# Mutating an antibody Fv against a STAS domain-containing protein

The starting design is an antibody Fv that sits across helices and neighbouring loops of a STAS domain-containing protein from Rhodospirillales. All structures and binding effects here are computed, not measured, and may be mistaken.

Target sequence: MKYELSDAGGQRVLVLRDQLTDADRAVMETVIPQLLAGGVKTVCVDLERLDYMDSAGLGMLLTMRDRAGKAGVQIRLSKPRGDVKDLLALACFDTLFTIDP

Starting design: VH: EVQLLESGGGLVQPGGSLRLSCAASGFTSDDNRTSWVRQAPGKGLEWVSSIYDGGDRTYYADSVKGRFTISRDNSKNTLYLQMNSLRAEDTAVYYCARNYEVEGRGPILEQVWGQGTTVTVSS VL: QAVLTQPASLSASPGASASLTCTLRSGGSIDNFVIYWYQQKPGSPPQYLLRYLGGSLKQQGSGVPSRFSGSKDASANAGILLISGLQSEDEADYYCMIREYGRWVFGGGTKLTVL

In silico complex, binder last:
């Protein structure tokens, strides 16, 4: 997984690139605290450049949502494409997240 | 009705080149994920290449990387496979396949395959 | 790199069930992958049947009869296509597939004969 964090207009954005798989667990554990820091209310996870995700990737997004909820932070997903979009649909993530097209 | 139609196959000598086409019709989605899959005579399916979105994400099997180039012309709704430095082991039926969303079905994806076009590489 | 193995052939009687296995030999646990299944009849292109991740996380292709179903056997590290109430028209080659970062990985295929 490659990633970028930015703050723009009071919105925190996590851009994910390449893949999100079981091998990314340690990196994601480092990213989540940074995502939730500083009193933000909403975080956007931009999936437009993410080409692949496995079921461990689904689990990591759920962990992020759970921790964000405990911190009073809403997680939004943005622009899933291709096989990532297909996997999110298969897992009914539209019932768990706001997914922006 | 959605359809894919491959063309451009034929007989070619080793080291030669061919350009395959896959004409698409009936699709309404902008999510244009399209792949080439080949099948050698009497053998199984082998993935060759995929192209996603506006053509900025392309993937190749190791067996064809550096020799084959996938591309797309959205104005013609046509996918291409440029095959260079052809080898006998490239002899196969070449299919194109596309994922698409069925209108009004929500997040259900379907997959359609073309009829295939035959490439024979022989001296 | 992932390798999927399928038995080359399988025979079953009309009205019986066939269980087609797709074993992941390398590349991790089958539990991490969505398993895609395809049917191919002689002289025809492959047709998408279904995909299976686990439990209710599955999707049947449009027009595919409910007697086709997917599952997994974690102890065998395998995906399974079950075809119940076999009909003569089910005689075909069957392929499994997984996605491995940008790649499609197919099994070798199983020829199902209905006798």
């Amino acid at each position: 997984m490659k990633y970028e964090l930015s703050d723009a207009g009071g919105q925190r954005v996590l851009v994910l690139r390449d893949q999100l798989t079981d091998a990314d667990r340690a990196v994601m554990e480092t990213v989540i605290p940074q995502l939730l820091a500083g009193g933000v209310k909403t975080v956007c996870v931009d999936l437009e450049r993410l080409d692949y995700m496995d079921s461990a990737g689904l689990g990591m997004l759920l962990t992020m949502r759970d921790r964000a909820g405990k911190a009073g932070v809403q997680i939004r997903l943005s622009k899933p494409r291709g096989d990532v979009k297909d996997l999110l649909a298969l897992a009914c993530f539209d019932t768990l997240f706001t997914i922006d097209p | 009705e959605v359809q894919l139609l491959e063309s451009g196959g034929g007989l070619v000598q080793p080291g030669g080149s061919l350009r395959l086409s896959c004409a698409a019709s009936g699709f309404t989605s902008d999510d244009n994920r399209t792949s080439w899959v080949r099948q050698a005579p009497g053998k199984g399916l082998e993935w060759v290449s995929s192209i996603y979105d506006g053509g900025d994400r392309t993937y190749y099997a190791d067996s064809v990387k550096g020799r084959f180039t996938i591309s797309r012309d959205n104005s013609k709704n046509t996918l291409y496979l440029q095959m260079n430095s052809l080898r006998a082991e490239d002899t196969a039926v070449y299919y194109c396949a596309r994922n698409y969303e069925v209108e009004g079905r929500g997040p259900i994806l379907e997959q359609v395959w073309g009829q295939g076009t035959t490439v024979t590489v022989s001296s | 790199q992932a390798v999927l193995t399928q038995p080359a052939s399988l025979s079953a009687s009309p009205g019986a069930s066939a269980s087609l296995t797709c074993t992941l030999r390398s590349g991790g646990s089958i539990d991490n992958f969505v398993i895609y299944w395809y049917q191919q009849k002689p002289g025809s292109p492959p047709q998408y049947l279904l995909r299976y991740l686990g439990g209710s996380l599955k999707q049947q292709g449009s027009g595919v009869p409910s007697r086709f179903s997917g599952s997994k056997d974690a102890s065998a590290n395998a995906g399974i296509l079950l075809i119940s109430g076999l009909q003569s028209e089910d005689e075909a080659d069957y392929y499994c597939m997984i996605r491995e970062y940008g790649r499609w990985v197919f099994g070798g295929g199983t020829k199902l004969t209905v006798l």

Numbering runs sequentially along each chain, not by an antibody scheme. Heavy-chain R33 in CDR-H1 forms salt bridges with target D83 and D86, while heavy-chain R57 and Y59 in CDR-H2 engage target D51. Light-chain R99 in CDR-L3 also pairs with target D83. Light-chain V34, R51 and L57 gather around the hydrophobic target L90.

Each trial mutates the best design so far, called the parent, and is compared with it.

## Trial 1: light-chain R99P

The R99P variant has far lower predicted affinity than the parent. The arginine lies against target D83, forms a salt bridge with it and makes a backbone hydrogen bond to target Y52. With proline, the Fv cannot be placed reliably. Proline has neither a charge nor a backbone NH and restricts loop shape, any of which could matter. The mutation is dropped.

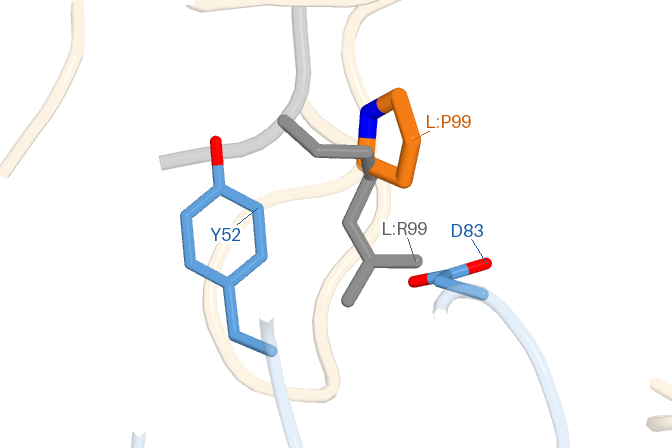
Light-chain R99P beside target Y52 and D83, with the old side chain gray, the new one orange and target residues blue. These views use one predicted model apiece and draw its polar contacts as dashes; only those that persist from model to model count as bonds in the text.

## Trial 2: heavy-chain Y52F with light-chain L57G/R99H

This combination greatly weakens predicted affinity. In the parent, heavy-chain Y52 and light-chain R99 both engage target D83, and light-chain L57 in CDR-L2 rests on target L90 and A91. The mutations remove a hydrogen-bonding hydroxyl, a hydrophobic side chain and a dependable positive charge. No clear binding arrangement emerges, and the individual effects cannot be separated. The parent stays.

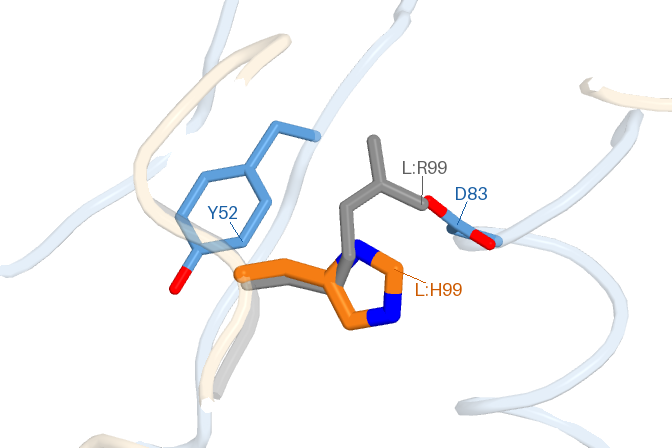
Light-chain R99H with target Y52 and D83.

## Trial 3: heavy-chain R33Y/N99V with light-chain R99Y

Against the parent, this variant is predicted to bind far more weakly. Both arginines that pair with target D83 become neutral tyrosines, and heavy-chain N99 in CDR-H3, which only grazes target D86, becomes nonpolar. The variant's placement is uncertain. Loss of positive charge beside an acidic helix is a plausible cause, though no mutation is isolated. None is kept.

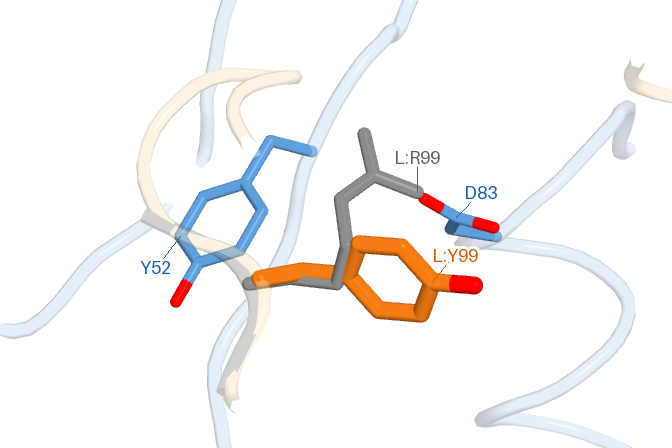
Light-chain R99Y laid onto the parent's pose, with target Y52 and D83.

## Trial 4: heavy-chain R57L

For complex formation, R57L brings a large predicted loss. The arginine lies against D51 in a target loop and forms a salt bridge with it, whereas the leucine variant yields no trustworthy complex. Leucine offers a carboxylate neither charge nor hydrogen bonds, which suggests that this pairing helps anchor the Fv. Arginine is retained.

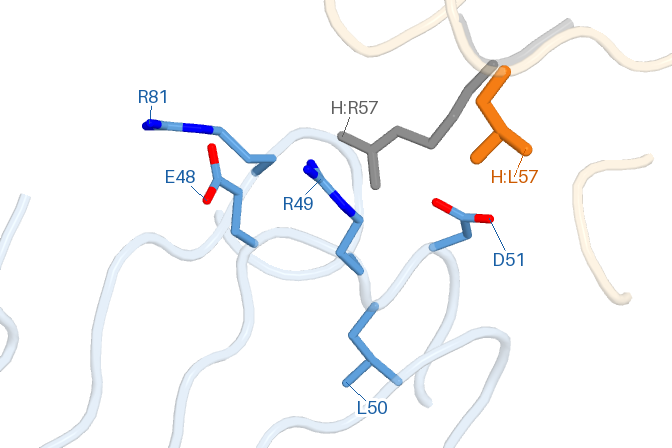
Heavy-chain R57L laid onto the parent's pose, with target E48, R49, L50, D51 and R81.

## Trial 5: heavy-chain R33T

Computed affinity for the R33T variant is far lower than the parent's. The arginine leans on target G82 and bridges to target D83 and D86. Threonine is short and neutral, so it probably cannot serve those acids, although the modelled complex is too uncertain to show its contacts. The parent is unchanged.

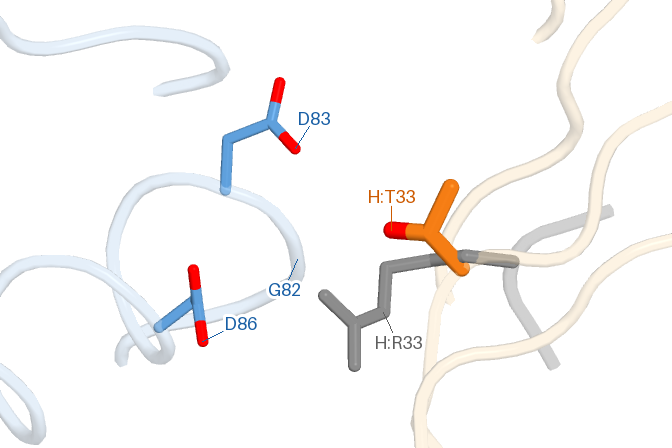
Heavy-chain R33T with target G82, D83 and D86.

## Trial 6: heavy-chain D53G with light-chain R99Q/Y101F

Together these mutations sharply weaken predicted affinity. In the parent, heavy-chain D53 brushes target R81, light-chain R99 pairs with target D83, and light-chain Y101 covers target D18, Q19 and Y52. The variant has no dependable placement. Glutamine can hydrogen-bond but cannot form a salt bridge, so lost charge is again a suspect, though the other mutations may contribute. The set is discarded.

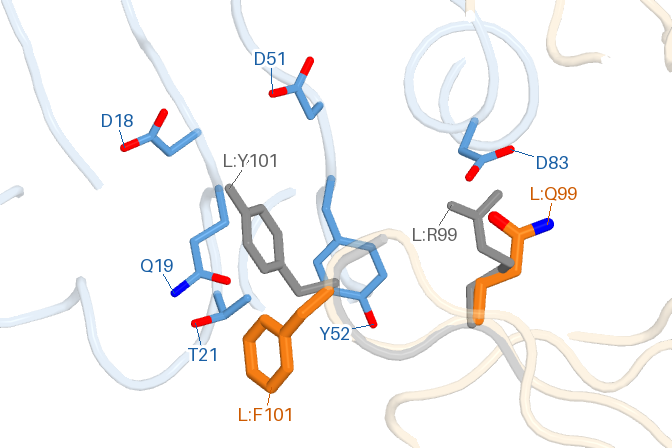
Light-chain R99Q/Y101F with target D18, Q19, T21, D51, Y52 and D83.

## Trial 7: light-chain K58R

The K58R variant and the parent are predicted to bind about equally. This CDR-L2 residue only skims target L90, whether lysine or arginine. Exchanging long, positive side chains at the rim appears to matter little, and lysine stays.

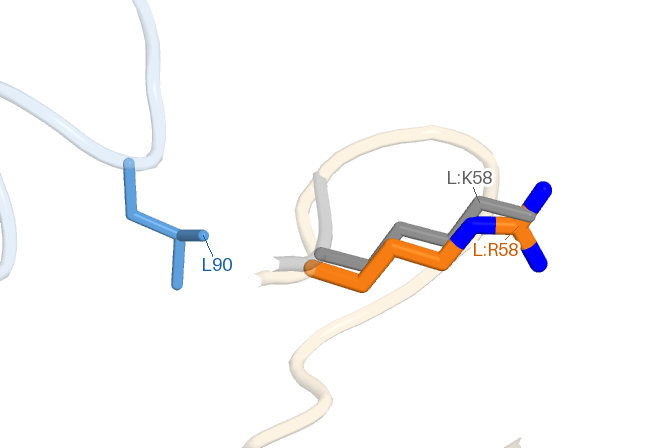
Light-chain K58R with target L90.

## Trial 8: light-chain N32D

The computed consequence of N32D is a large loss in binding. The CDR-L1 asparagine makes only glancing contact with target D54 and S55, yet the aspartate variant cannot be positioned with confidence. The side chains are nearly the same size, so repulsion from target D54 is a likely explanation. The mutation is not kept.

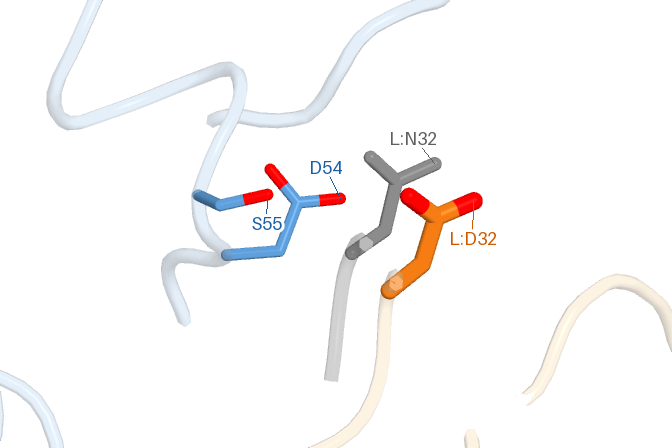
Light-chain N32D with target D54 and S55.

## Trial 9: light-chain Y101I

The Y101I variant has predicted affinity similar to the parent's. Isoleucine keeps this CDR-L3 position against target D18, Q19 and Y52 and also reaches target D51. Elsewhere, heavy-chain R57 gains contact with target R49, and light-chain N32 with target D54. The aromatic ring seems dispensable, but the added contacts bring no clear benefit. Tyrosine stays.

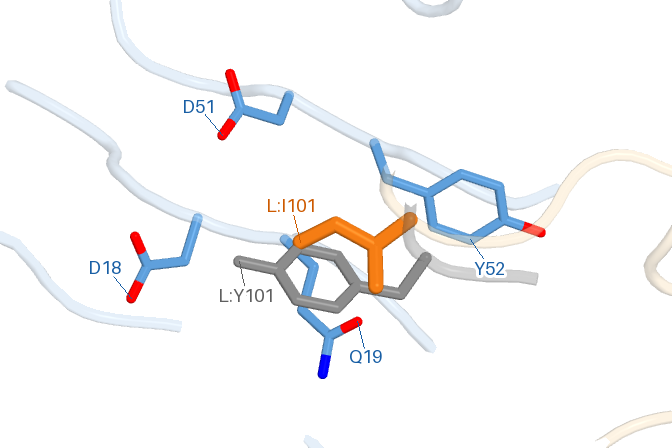
Light-chain Y101I with target D18, Q19, D51 and Y52.

## Trial 10: light-chain N32L

N32L greatly improves predicted affinity. Where asparagine hardly meets the target, leucine settles against target D22 and D54, and its backbone hydrogen-bonds to the backbone of target S55. Leucine probably fills space and seats the loop without the repulsion that aspartate would bring. This variant becomes the parent.

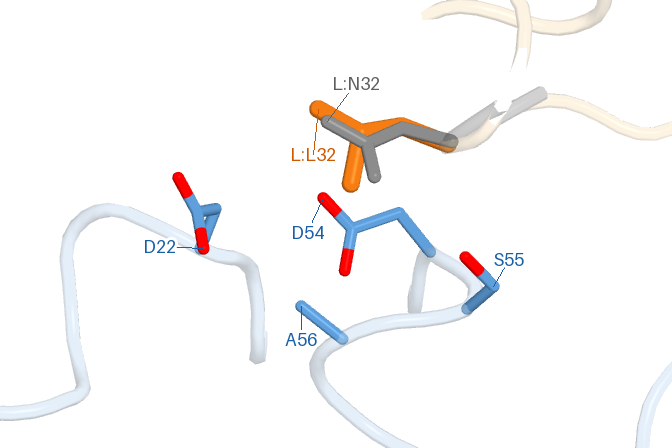
Light-chain N32L with target D22, D54, S55 and A56.

## Trial 11: light-chain R99G

Compared with the new parent, the R99G variant is expected to bind far more weakly. Here the arginine forms salt bridges with target D83 and D86, as well as the backbone hydrogen bond to target Y52. Glycine keeps only a faint contact with that tyrosine. Lost charge pairing, perhaps with a looser loop, would explain the drop. The mutation is set aside.

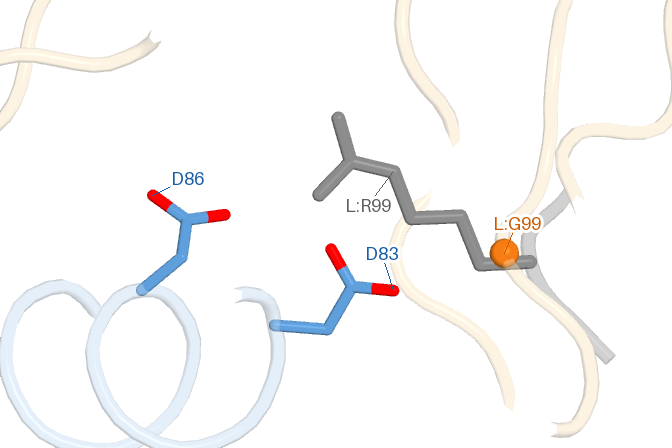
Light-chain R99G with target D83 and D86.

## Trial 12: heavy-chain Y52L/G55S with light-chain V34L

For complex formation, this combination gives a predicted gain. Heavy-chain Y52L gives up the hydrogen bond to target D83 and leaves a light touch on target D51. Heavy-chain position 55 has no steady target contact before or after. Light-chain L34 rests on target L90 as valine does, but offers a larger hydrophobic side chain.

Contacts also shift elsewhere. Heavy-chain D31 gains a backbone-to-backbone hydrogen bond with target G82, and light-chain L57 closes onto target L90. Target D86 gains a salt bridge with light-chain R51 while losing its bonds to heavy-chain N99 and light-chain R99. The benefit may come from this wider adjustment and cannot be assigned to one mutation. All three are carried forward.

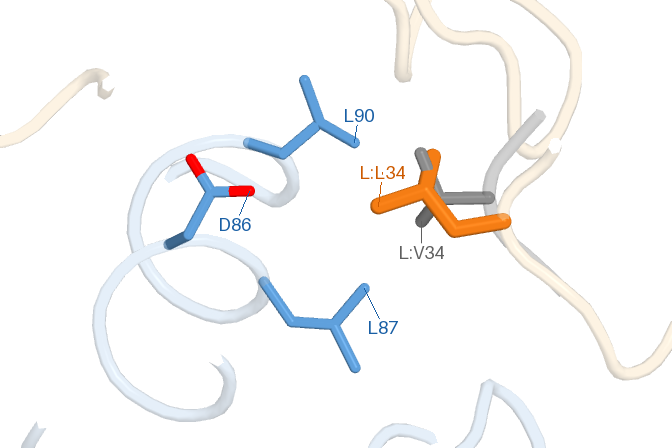
Light-chain V34L with target D86, L87 and L90.

## Trial 13: light-chain R99P

On the updated parent, R99P gives far lower computed affinity. The arginine still pairs with target D83 and makes its backbone hydrogen bond to target Y52, and proline again leaves the complex poorly defined. The intervening mutations apparently do not reduce reliance on this position. Proline is not adopted.

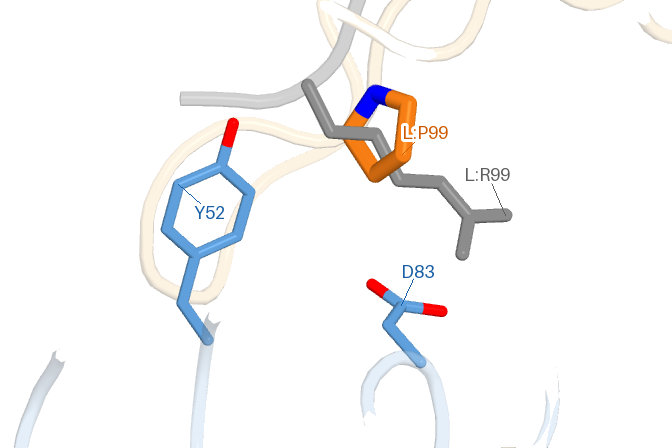
Light-chain R99P with target Y52 and D83.

## Trial 14: light-chain R99K

R99K improves predicted affinity. Lysine preserves the packing and salt bridge with target D83 and the backbone hydrogen bond to target Y52, so its own contacts do not explain the gain. Heavy-chain R33 regains contact with target G82 and a salt bridge to target D86, while the links from heavy-chain D31 and light-chain R51 to those residues disappear. The slimmer cation may let heavy-chain R33 settle better. This variant becomes the parent.

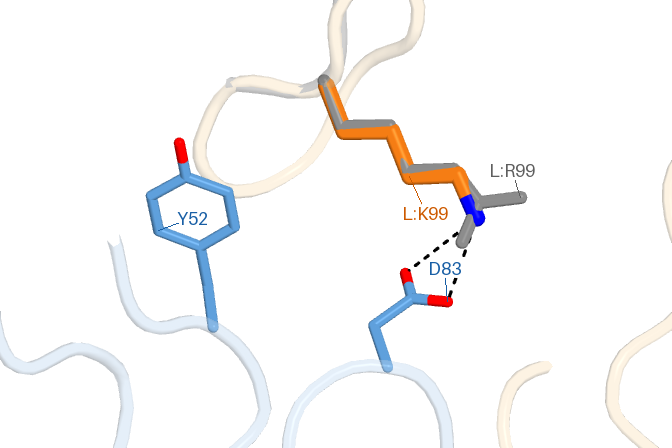
Light-chain R99K with target Y52 and D83.

## Trial 15: light-chain E100Q

The E100Q variant is predicted to bind more weakly than the parent. Glutamate and glutamine both merely graze target Y52, so the contacts do not account for the difference. An indirect effect of the charge on CDR-L3 is possible. Glutamate stays.

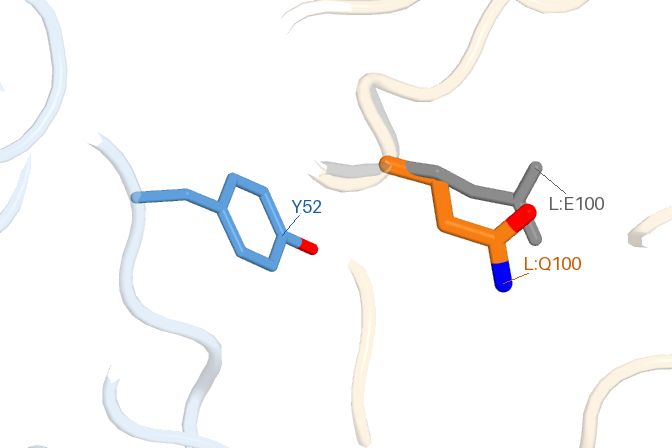
Light-chain E100Q with target Y52.

## Trial 16: light-chain Y101G

Y101G makes little difference to predicted complex formation. Tyrosine lies across target D18, Q19 and Y52, while glycine keeps only slight contact with the latter two. Together with the isoleucine result, this suggests that the packing here adds little net binding. The parent is retained.

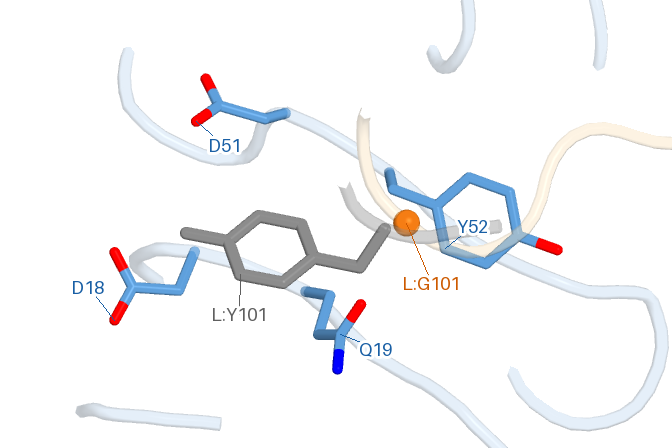
Light-chain Y101G with target D18, Q19, D51 and Y52.

## Final design: heavy-chain Y52L/G55S with light-chain N32L/V34L/R99K

The best design overall comes from trial 14 and includes the mutations from trials 10 and 12. It is predicted to bind far better than the starting design, and its interface is modelled with confidence.

Final design: VH: EVQLLESGGGLVQPGGSLRLSCAASGFTSDDNRTSWVRQAPGKGLEWVSSILDGSDRTYYADSVKGRFTISRDNSKNTLYLQMNSLRAEDTAVYYCARNYEVEGRGPILEQVWGQGTTVTVSS VL: QAVLTQPASLSASPGASASLTCTLRSGGSIDLFLIYWYQQKPGSPPQYLLRYLGGSLKQQGSGVPSRFSGSKDASANAGILLISGLQSEDEADYYCMIKEYGRWVFGGGTKLTVL

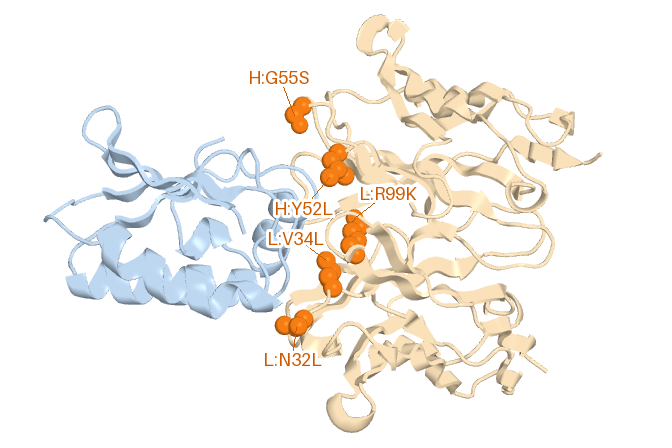
The whole final complex, with the target pale blue, the binder pale orange and side chains that differ from the start as orange spheres.

## What this target wants from a binder

The predictions favor positive side chains facing the target's aspartates: arginine at heavy-chain 33 beside target G82 and D86, arginine at heavy-chain 57 against target D51, and a long cation at light-chain 99 against target D83. At that last position, lysine outperforms arginine in the one background where they are compared.

They also favor leucine at light-chain 32, against target D22 and D54 with a backbone bond to target S55, which gives the largest predicted gain. Light-chain L34 and L57 provide hydrophobic cover for target L90, and heavy-chain L52 ends up against target D51, though none of these is tested alone. Light-chain 101 tolerates isoleucine or glycine, and light-chain 58 accepts arginine, with no clear predicted benefit.

The predictions argue against removing the positive charge at heavy-chain 33, heavy-chain 57 or light-chain 99, where proline and glycine are each very costly. They also disfavor placing an acid at light-chain 32 and, less severely, replacing light-chain E100 with glutamine.